Substitutions in a nanobody against adenine phosphoribosyltransferase

The starting design is a 124-residue nanobody modelled against a loop-rich surface of adenine phosphoribosyltransferase from Chromohalobacter salexigens. All structures and effects described here come from computation, with no experimental measurement.

Target sequence: MSIYGDYIKSVIRTVPDWPQPGVNFRDITPVLQNSAAFRKLIDSFVHRYQELNLDAIAAIDARGFIIGAPVAYELGCSFVPVRKKGKLPFKTISETYTLEYGASTVELHSDAFREGDRILVMDDLIATGGTMLAAASLIQRSGGQVVETATIIDLPELGGAQKIRDAGHGVFAVCTFTENE

Starting nanobody: QVQLQESGGGLVQAGGSLRLSCTTSGFTGSVNAMSWFRQAPGEEREFVGAINVARGLTDYADSVKGRFTISRDNAKNTFYLQMNSLKTEDTAVYYCAKPTIGSSLNDLDFEKYWGQGTQVTVSS

Predicted complex (target, then binder):
């Protein structure tokens, strides 16, 4: 947990029953639109990672880019996009992961990492963990080392963070939400 | 393990009625929300309707509004889709799904727990 977790959580907007009944949508837009909150959000990651000698941030398309790019800039490391299939030019490697009703594929550039590079994987939210695990697998196949996975919001009741931990990766989240909050 | 199982599909004549069931198991606590989708051959899955029983909210696609009703059996954690005044265009495989949550700007990474589906065929 970040020292700003309760504050960031208080700024996040909950839109109940959107986009359909039964969904509590956790909207980070108010955090982004509030410059003080946005700085604290970025600082949460920078303070945690500034002494871990990261070589790059691998950020997941597209909301992971919003936090990954400022964090990479502040840490002085490179930024590597992990995108949905077909979105990156040049040579890529890919990983397909299963959703409950289908599959999705993510890619990164085949030349993104050198063997042994220390990589933080970032996205805005962890729900079921599939996208984060696929990104971690891609990084490992590229010769990189996943130092940790990091997100703004974890939804622990959906089990994704535990699935990531069971695969051997650390998970950091700035805050969590349960279904009843 | 979490499971959703649909049942109650079959062949019915146009103008008739059918009730589908979605049984939940493996979830911690009561399941208070459920959605229904359908998929005709060669088409993408389309939203049919959803309920949040805890807040008394329902939402239905325009194509089924006034004809279909979603409810829950409190005793059995079973959700129902009551389909009345059925039309041949209602022919599809029907799925129940418990939605997961998107978090931010235009989240395209929505994931849902799905059942296996049940076939509804409406004959003229």
């Amino acid at each position: 947990m970040s020292i700003y977790g309760d504050y960031i959580k208080s700024v996040i907007r909950t839109v109940p029953d959107w986009p359909q009944p039964g969904v509590n949508f956790r909207d980070i837009t108010p955090v982004l639109q509030n410059s003080a909150a946005f700085r604290k959000l970025i600082d949460s990651f920078v303070h945690r990672y500034q002494e871990l000698n990261l070589d790059a941030i691998a950020a997941i398309d597209a909301r992971g880019f919003i936090i990954g790019a400022p964090v990479a800039y502040e840490l002085g490391c490179s930024f590597v996009p992990v995108r949905k299939k077909g979105k990156l030019p040049f040579k890529t490697i890919s990983e397909t992961y299963t959703l409950e009703y289908g599959a999705s594929t993510v890619e990164l550039h085949s030349d993104a990492f050198r063997e042994g590079d220390r990589i933080l994987v970032m996205d805005d939210l962890i729900a079921t963990g599939g996208t984060m695990l696929a990104a971690a697998s891609l990084i490992q196949r590229s010769g990189g080392q996943v130092v940790e996975t990091a997100t703004i919001i974890d939804l622990p009741e959906l089990g994704g963070a535990q699935k990531i931990r069971d695969a051997g990766h650390g998970v950091f989240a700035v805050c969590t939400f349960t279904e009843n909050e | 393990q979490v499971q959703l199982q649909e049942s109650g599909g079959g062949l019915v004549q146009a103008g008739g009625s059918l009730r589908l069931s979605c049984t939940t198991s493996g979830f911690t606590g009561s399941v208070n929300a459920m959605s229904w989708f359908r998929q005709a051959p060669g088409e993408e899955r389309e939203f049919v309707g959803a309920i949040n029983v805890a807040r008394g909210l329902t939402d239905y696609a325009d194509s089924v509004k006034g004809r279909f009703t979603i409810s829950r059996d409190n005793a059995k954690n079973t959700f129902y889709l009551q389909m009345n005044s059925l039309k041949t265009e209602d022919t599809a495989v029907y799925y129940c799904a418990k939605p997961t949550i998107g978090s931010s700007l235009n989240d395209l990474d929505f994931e849902k727990y799905w059942g296996q589906g049940t076939q509804v065929t409406v004959s003229s």

Residues are numbered sequentially along each chain, without an antibody scheme. The nanobody's CDR1 and CDR2 loops gather around target residues Pro16 to Gly22: Ser35 hydrogen-bonds to target Gln20, Asn52 and Arg55 engage target Asp17, and Ala50, Leu57 and Asp59 surround target Pro21. In CDR3, Lys98 forms a salt bridge with target Glu179, while Ile101 lies against target Asn24 and Leu155. This design begins as the current lead.

1. What does Glu111→Tyr do in CDR3? It is predicted to be harmless, with no clear gain. Glutamate touches target Leu99 and hydrogen-bonds to target Thr128, whereas tyrosine only grazes target Gln20 and Val23. The nanobody shifts, and new backbone hydrogen bonds from its Gly102 and Ser103 to target Arg26 and Arg63 may compensate. The current lead stays.

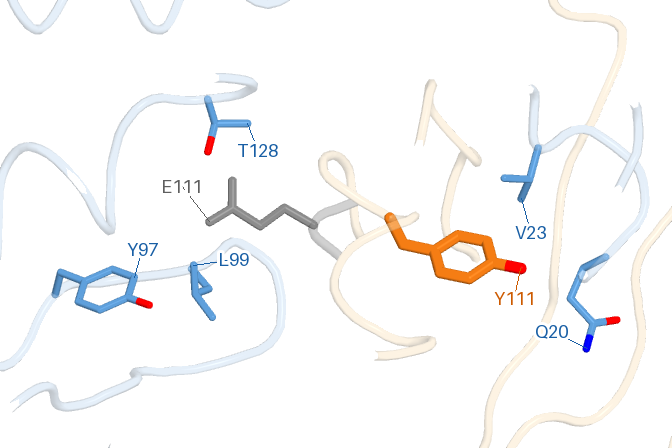
Glu111→Tyr is shown with the old side chain gray, the new one orange, and target residues including Gln20, Val23, Leu99 and Thr128 blue. Dashes in these pictures mark polar contacts in a single prediction; some don't hold up in repeat predictions, and the text doesn't count them.

2. How does Pro99→Gly + Glu111→Thr fare? Predicted affinity falls. In the current lead, Pro99 rests on target Val23 and Glu111 bonds to target Thr128, but the variant cannot be placed reliably. Glycine may loosen a loop that proline stiffens, though neither substitution can be singled out.

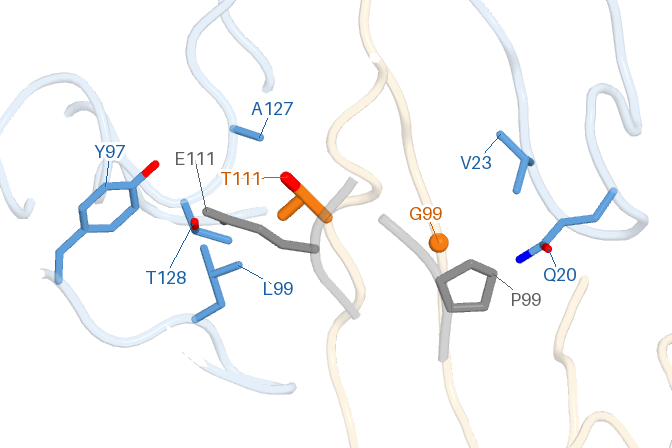
Pro99→Gly + Glu111→Thr appears with target Gln20, Val23, Leu99 and Thr128.

3. What if two adjacent CDR3 charges are replaced, with Glu111→His + Lys112→Asn? The pair is predicted to be harmful. It removes the glutamate that bonds to target Thr128 and a lysine that only brushes target Gln20, Glu100 and Tyr101. No dependable arrangement emerges, so the cause remains open.

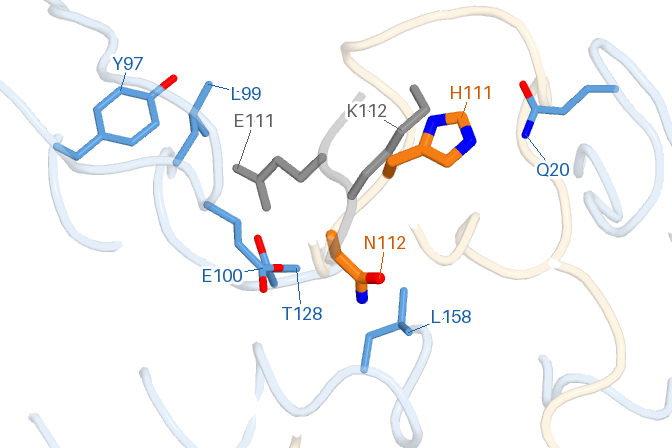
Glu111→His + Lys112→Asn is laid onto the earlier pose, beside target Gln20, Glu100 and Thr128.

4. What comes of two tryptophans, Asp59→Trp + Leu108→Trp? This variant is predicted to bind more weakly. Asp59 in CDR2 sits against target Pro21, and Leu108 in CDR3 hardly reaches target Lys84. The large rings may be difficult to accommodate, but the modelled complex is too uncertain to show it.

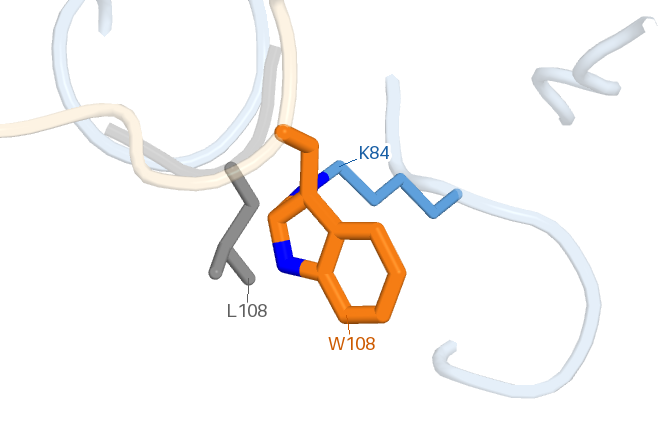
Leu108→Trp is shown with target Lys84.

5. Where does Thr58→Asp + Pro99→His take the design? Predicted affinity falls, and the placement is unreliable. Thr58 in CDR2 only skims target Pro21, while Pro99 meets target Val23. Both replacements of Pro99 accompany a loss, which suggests a role for proline, although each comes with another substitution.

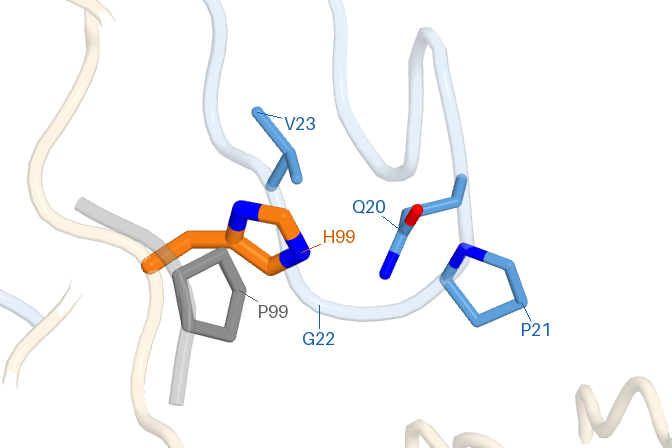
Pro99→His appears beside target Gln20, Pro21, Gly22 and Val23.

6. What happens when small residues become aromatic, in Ala50→Tyr + Gly102→Phe? The change is predicted to be harmful. Ala50 in CDR2 fits against target Pro21, and Gly102 in CDR3 lightly touches target Phe25, Arg26 and Leu125. Crowding at either site is plausible, but there is no trustworthy structure of the variant to check.

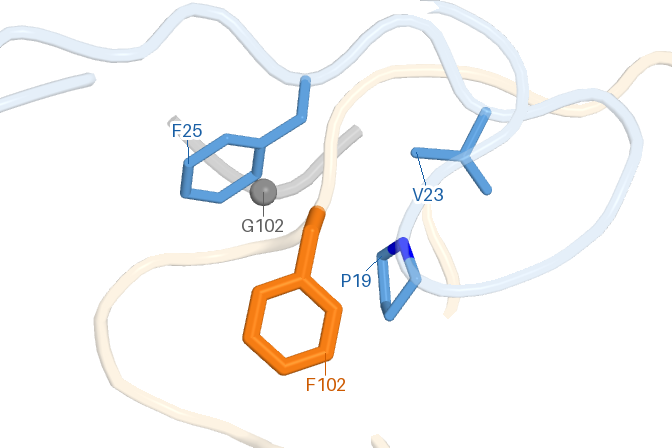
Gly102→Phe is drawn with target Pro19, Val23 and Phe25.

7. How about Leu57→Lys + Thr100→Gly? The nanobody is predicted to bind more weakly. Leu57 covers target Asp17 and Pro21, and Thr100 leans on target Leu158. Adding a charge at one site and removing a side chain at the other could cost nonpolar contact, though the new contacts cannot be assigned. The starting design remains the current lead.

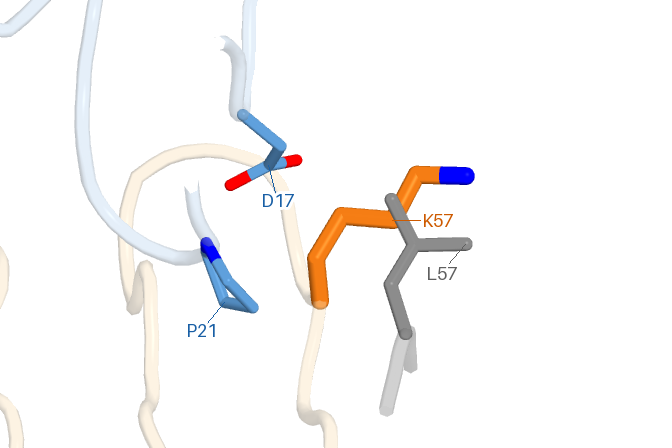
Leu57→Lys is shown beside target Asp17 and Pro21.

8. What follows from Ile101→Gln + Asp107→Leu in CDR3? Predicted affinity rises sharply, and this becomes the current lead. Where isoleucine meets target Asn24 and Leu155, glutamine lies along target Phe25, Arg26 and Leu125 and hydrogen-bonds to the Arg26 backbone. Asp107 has no steady partner, but leucine reaches target Trp18, Pro19 and Phe25. An amide suits an exposed backbone, and leucine suits nonpolar rings, so either or both may help. The whole pose also shifts.

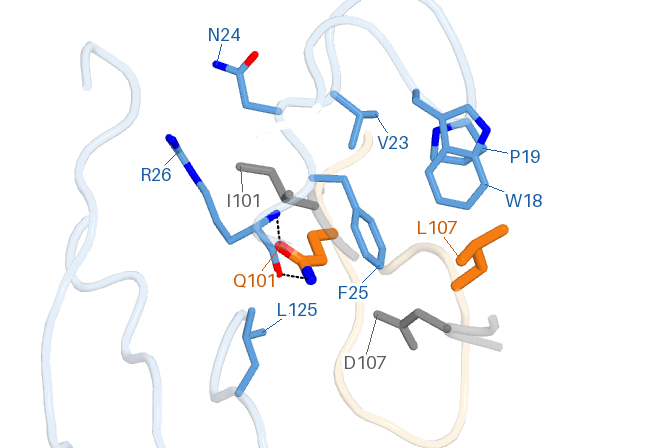
Ile101→Gln + Asp107→Leu appears with target Trp18, Pro19, Phe25, Arg26 and Leu125.

9. What is the effect of Ser35→Gly in CDR1? It is predicted to be very harmful. Serine hydrogen-bonds to target Gln20, and with glycine the nanobody finds no convincing placement. This lone substitution shows that the serine matters in the current lead's model, perhaps through that bond or by steadying the local fold.

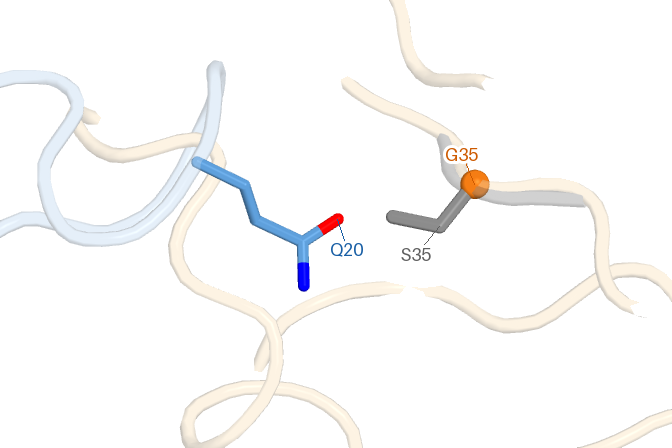
Ser35→Gly is laid onto the earlier pose, next to target Gln20.

10. And what of Ser35→Asn + Ser103→Thr? Predicted affinity falls steeply. Asparagine only grazes target Gln20 and Pro21, without serine's hydrogen bond. In CDR3, Ser103 bonds to target Arg63 and Thr131, whereas threonine simply rests against target Arg26 and Leu125. Neighbouring Ser104 also loses its hold on target Ile60. Lost hydrogen bonds at either substituted site could explain the result.

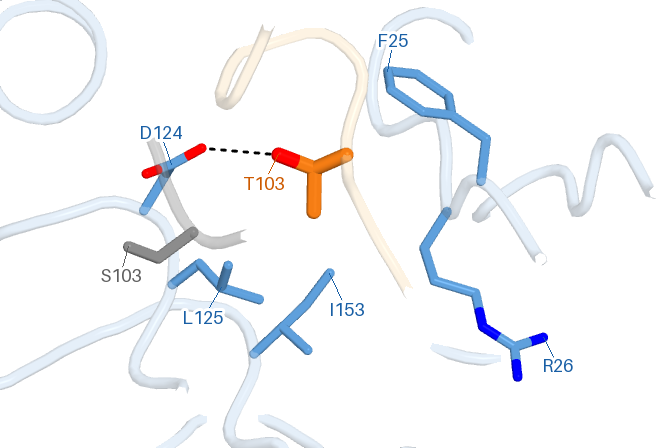
Ser103→Thr is shown with target Phe25, Arg26, Asp124 and Leu125, the old binder laid onto the new pose.

11. Does shortening an acidic side chain, Glu111→Asp, make a difference? Predicted affinity is about unchanged. In the current lead, glutamate merely brushes target Glu100, while aspartate settles against target Leu99 and Thr128. The nanobody also gains contact with target Ala127 and Leu158, yet the added contacts bring no clear benefit, and the substitution is not kept.

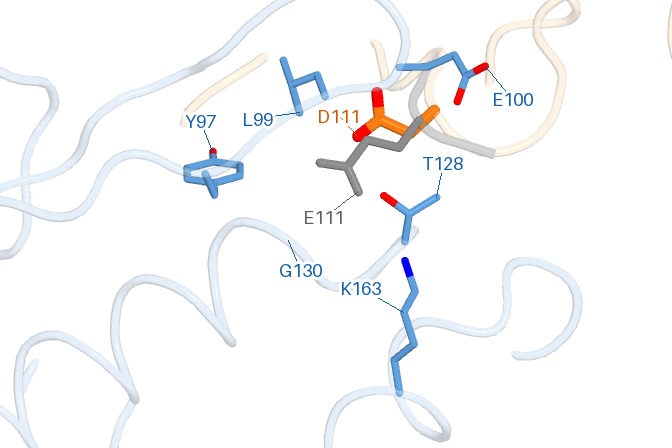
Glu111→Asp is drawn with target Leu99, Glu100 and Thr128.

12. How does the interface respond to Gln101→Ser + Ser104→Trp? The variant is predicted to bind far more weakly. Serine at 101 touches target Leu155 and lacks glutamine's bond to target Arg26. Ser104 hydrogen-bonds to the target backbone from Ile60 to Arg63, and tryptophan trades that network for contact with target Leu32, Arg63 and Ile66 as the pose shifts. Both substitutions remove polar contacts, so either may be responsible.

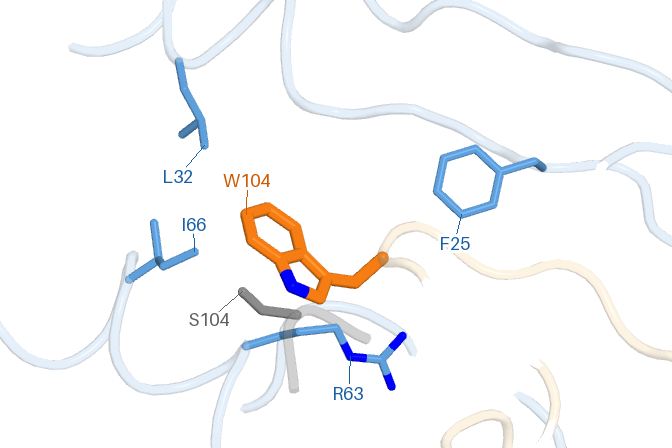
Ser104→Trp appears with target Leu32, Arg63 and Ile66, the old binder laid onto the new pose.

13. What does Leu105→Asp + Tyr113→His bring to CDR3? The pair is predicted to be helpful and joins the current lead. Leucine lies against target Ile60, Asp61, Lys84 and Thr131. Aspartate forms a salt bridge with that lysine and a backbone hydrogen bond with target Asp61, despite their like charges. Tyr113 has no lasting contact, while the His113 backbone bonds to target Glu100. The salt bridge is a plausible contributor, but it is not tested alone.

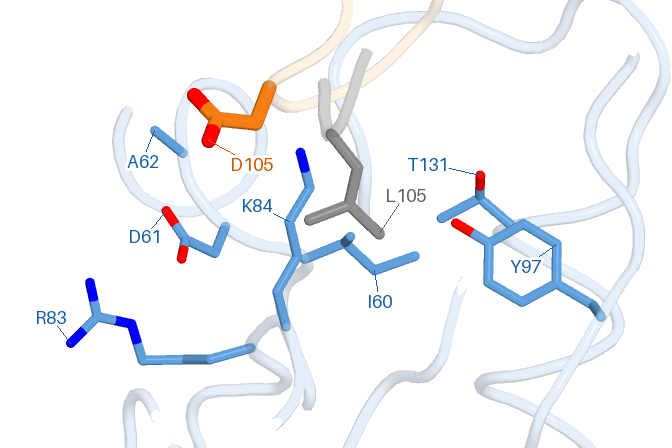
Leu105→Asp is shown among target Ile60, Asp61, Lys84 and Thr131.

14. What if a ring replaces the amide, with Gln101→Phe? Predicted affinity falls a long way. Phenylalanine keeps contact with target Phe25 and Leu125 and adds Leu155, but its side chain cannot hydrogen-bond to the backbone of target Arg26. Isoleucine and serine also lack that bond here, which suggests that the position needs both reach and polarity.

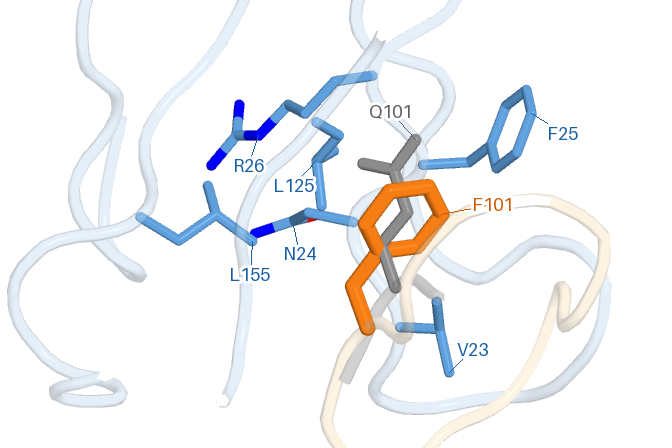
Gln101→Phe appears with target Phe25, Arg26, Leu125 and Leu155.

15. How does Gly102→Ala + Glu111→Arg compare? It is predicted to be harmful. As the nanobody shifts, its residue 102 exchanges a backbone bond to target Arg63 for backbone bonds to target Asn24 and Arg26 and contact with Phe25. Glutamate at 111 touches target Leu158, whereas arginine scarcely meets target Gln20 and Val23. Ser35 also loses its bond to target Gln20, but the contacts do not show which substitution is at fault.

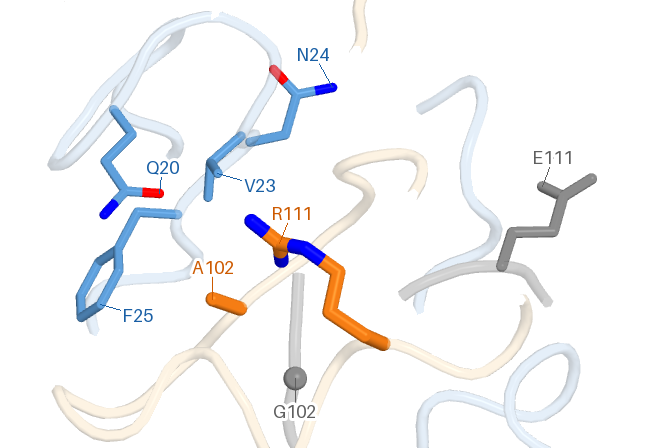
Gly102→Ala + Glu111→Arg is drawn with target Gln20, Val23, Asn24 and Phe25, the old binder laid onto the new pose.

16. What does Glu111→Tyr do in the current lead? The variant is predicted to bind more tightly and is kept. Tyrosine gives up glutamate's contact with target Leu158 and only skims target Gln20 and Val23, so its own contacts do not explain the gain. The shifted pose may: Asp59 replaces Ser35 in bonding to target Gln20, and framework Arg45 meets target Tyr101. The same substitution is neutral in round 1, so its effect depends on the surrounding sequence.

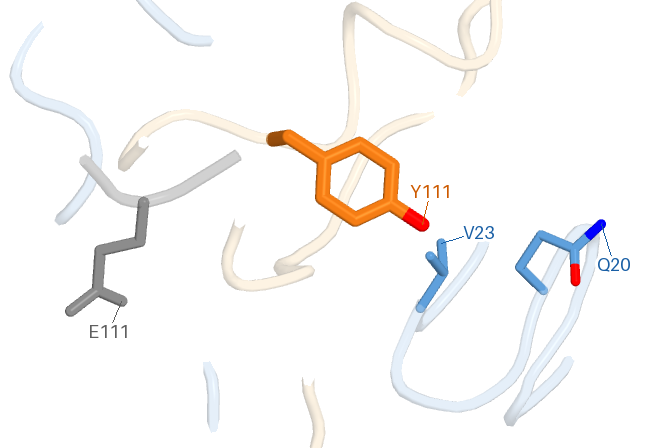
Glu111→Tyr is shown with target Gln20 and Val23, the old binder laid onto the new pose.

The best design of the series carries Ile101→Gln + Leu105→Asp + Asp107→Leu + Glu111→Tyr + Tyr113→His. It is predicted to bind far more tightly than the start, and its interface is modelled with confidence.

Final nanobody: QVQLQESGGGLVQAGGSLRLSCTTSGFTGSVNAMSWFRQAPGEEREFVGAINVARGLTDYADSVKGRFTISRDNAKNTFYLQMNSLKTEDTAVYYCAKPTQGSSDNLLDFYKHWGQGTQVTVSS

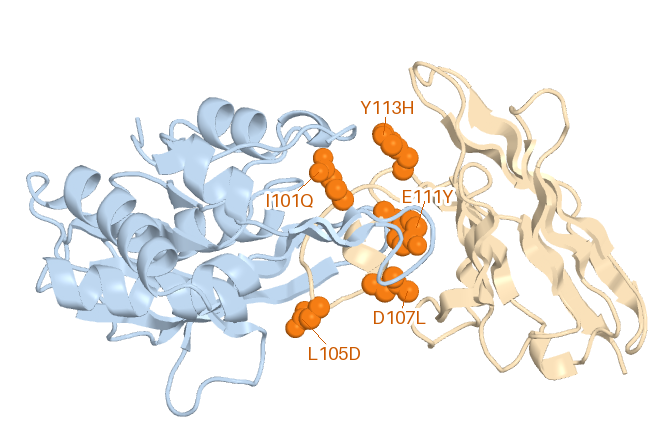
The whole final complex is shown with the target pale blue, the binder pale orange, and side chains that differ from the start as orange spheres.

What, then, does this target want from a binder? The predictions favor a CDR3 that hydrogen-bonds along the target strand from Asn24 to Arg26, using the backbones of Thr100 and Gly102 and the side chain of Gln101. That glutamine has direct support from a single substitution. With evidence only from paired changes, they favor small polar serines at binder positions 103 and 104, an acid at 105 facing target Lys84, leucine at 107 and histidine at 113. Tyrosine at 111 is favored only in the later background, probably for an indirect reason.

Around the target loop from Asp17 to Val23, the predictions favor keeping the binder's polar Asn52 and basic Arg55 for target Asp17, its Ala50, Leu57 and Asp59 around target Pro21, and its Pro99 against target Val23. Ser35 is worth keeping too, although Asp59 supplies the bond to target Gln20 in the final model. They disfavor glycine at binder position 35, phenylalanine at 101, and the combinations that put bulky aromatic rings at 50, 59, 102, 104 or 108.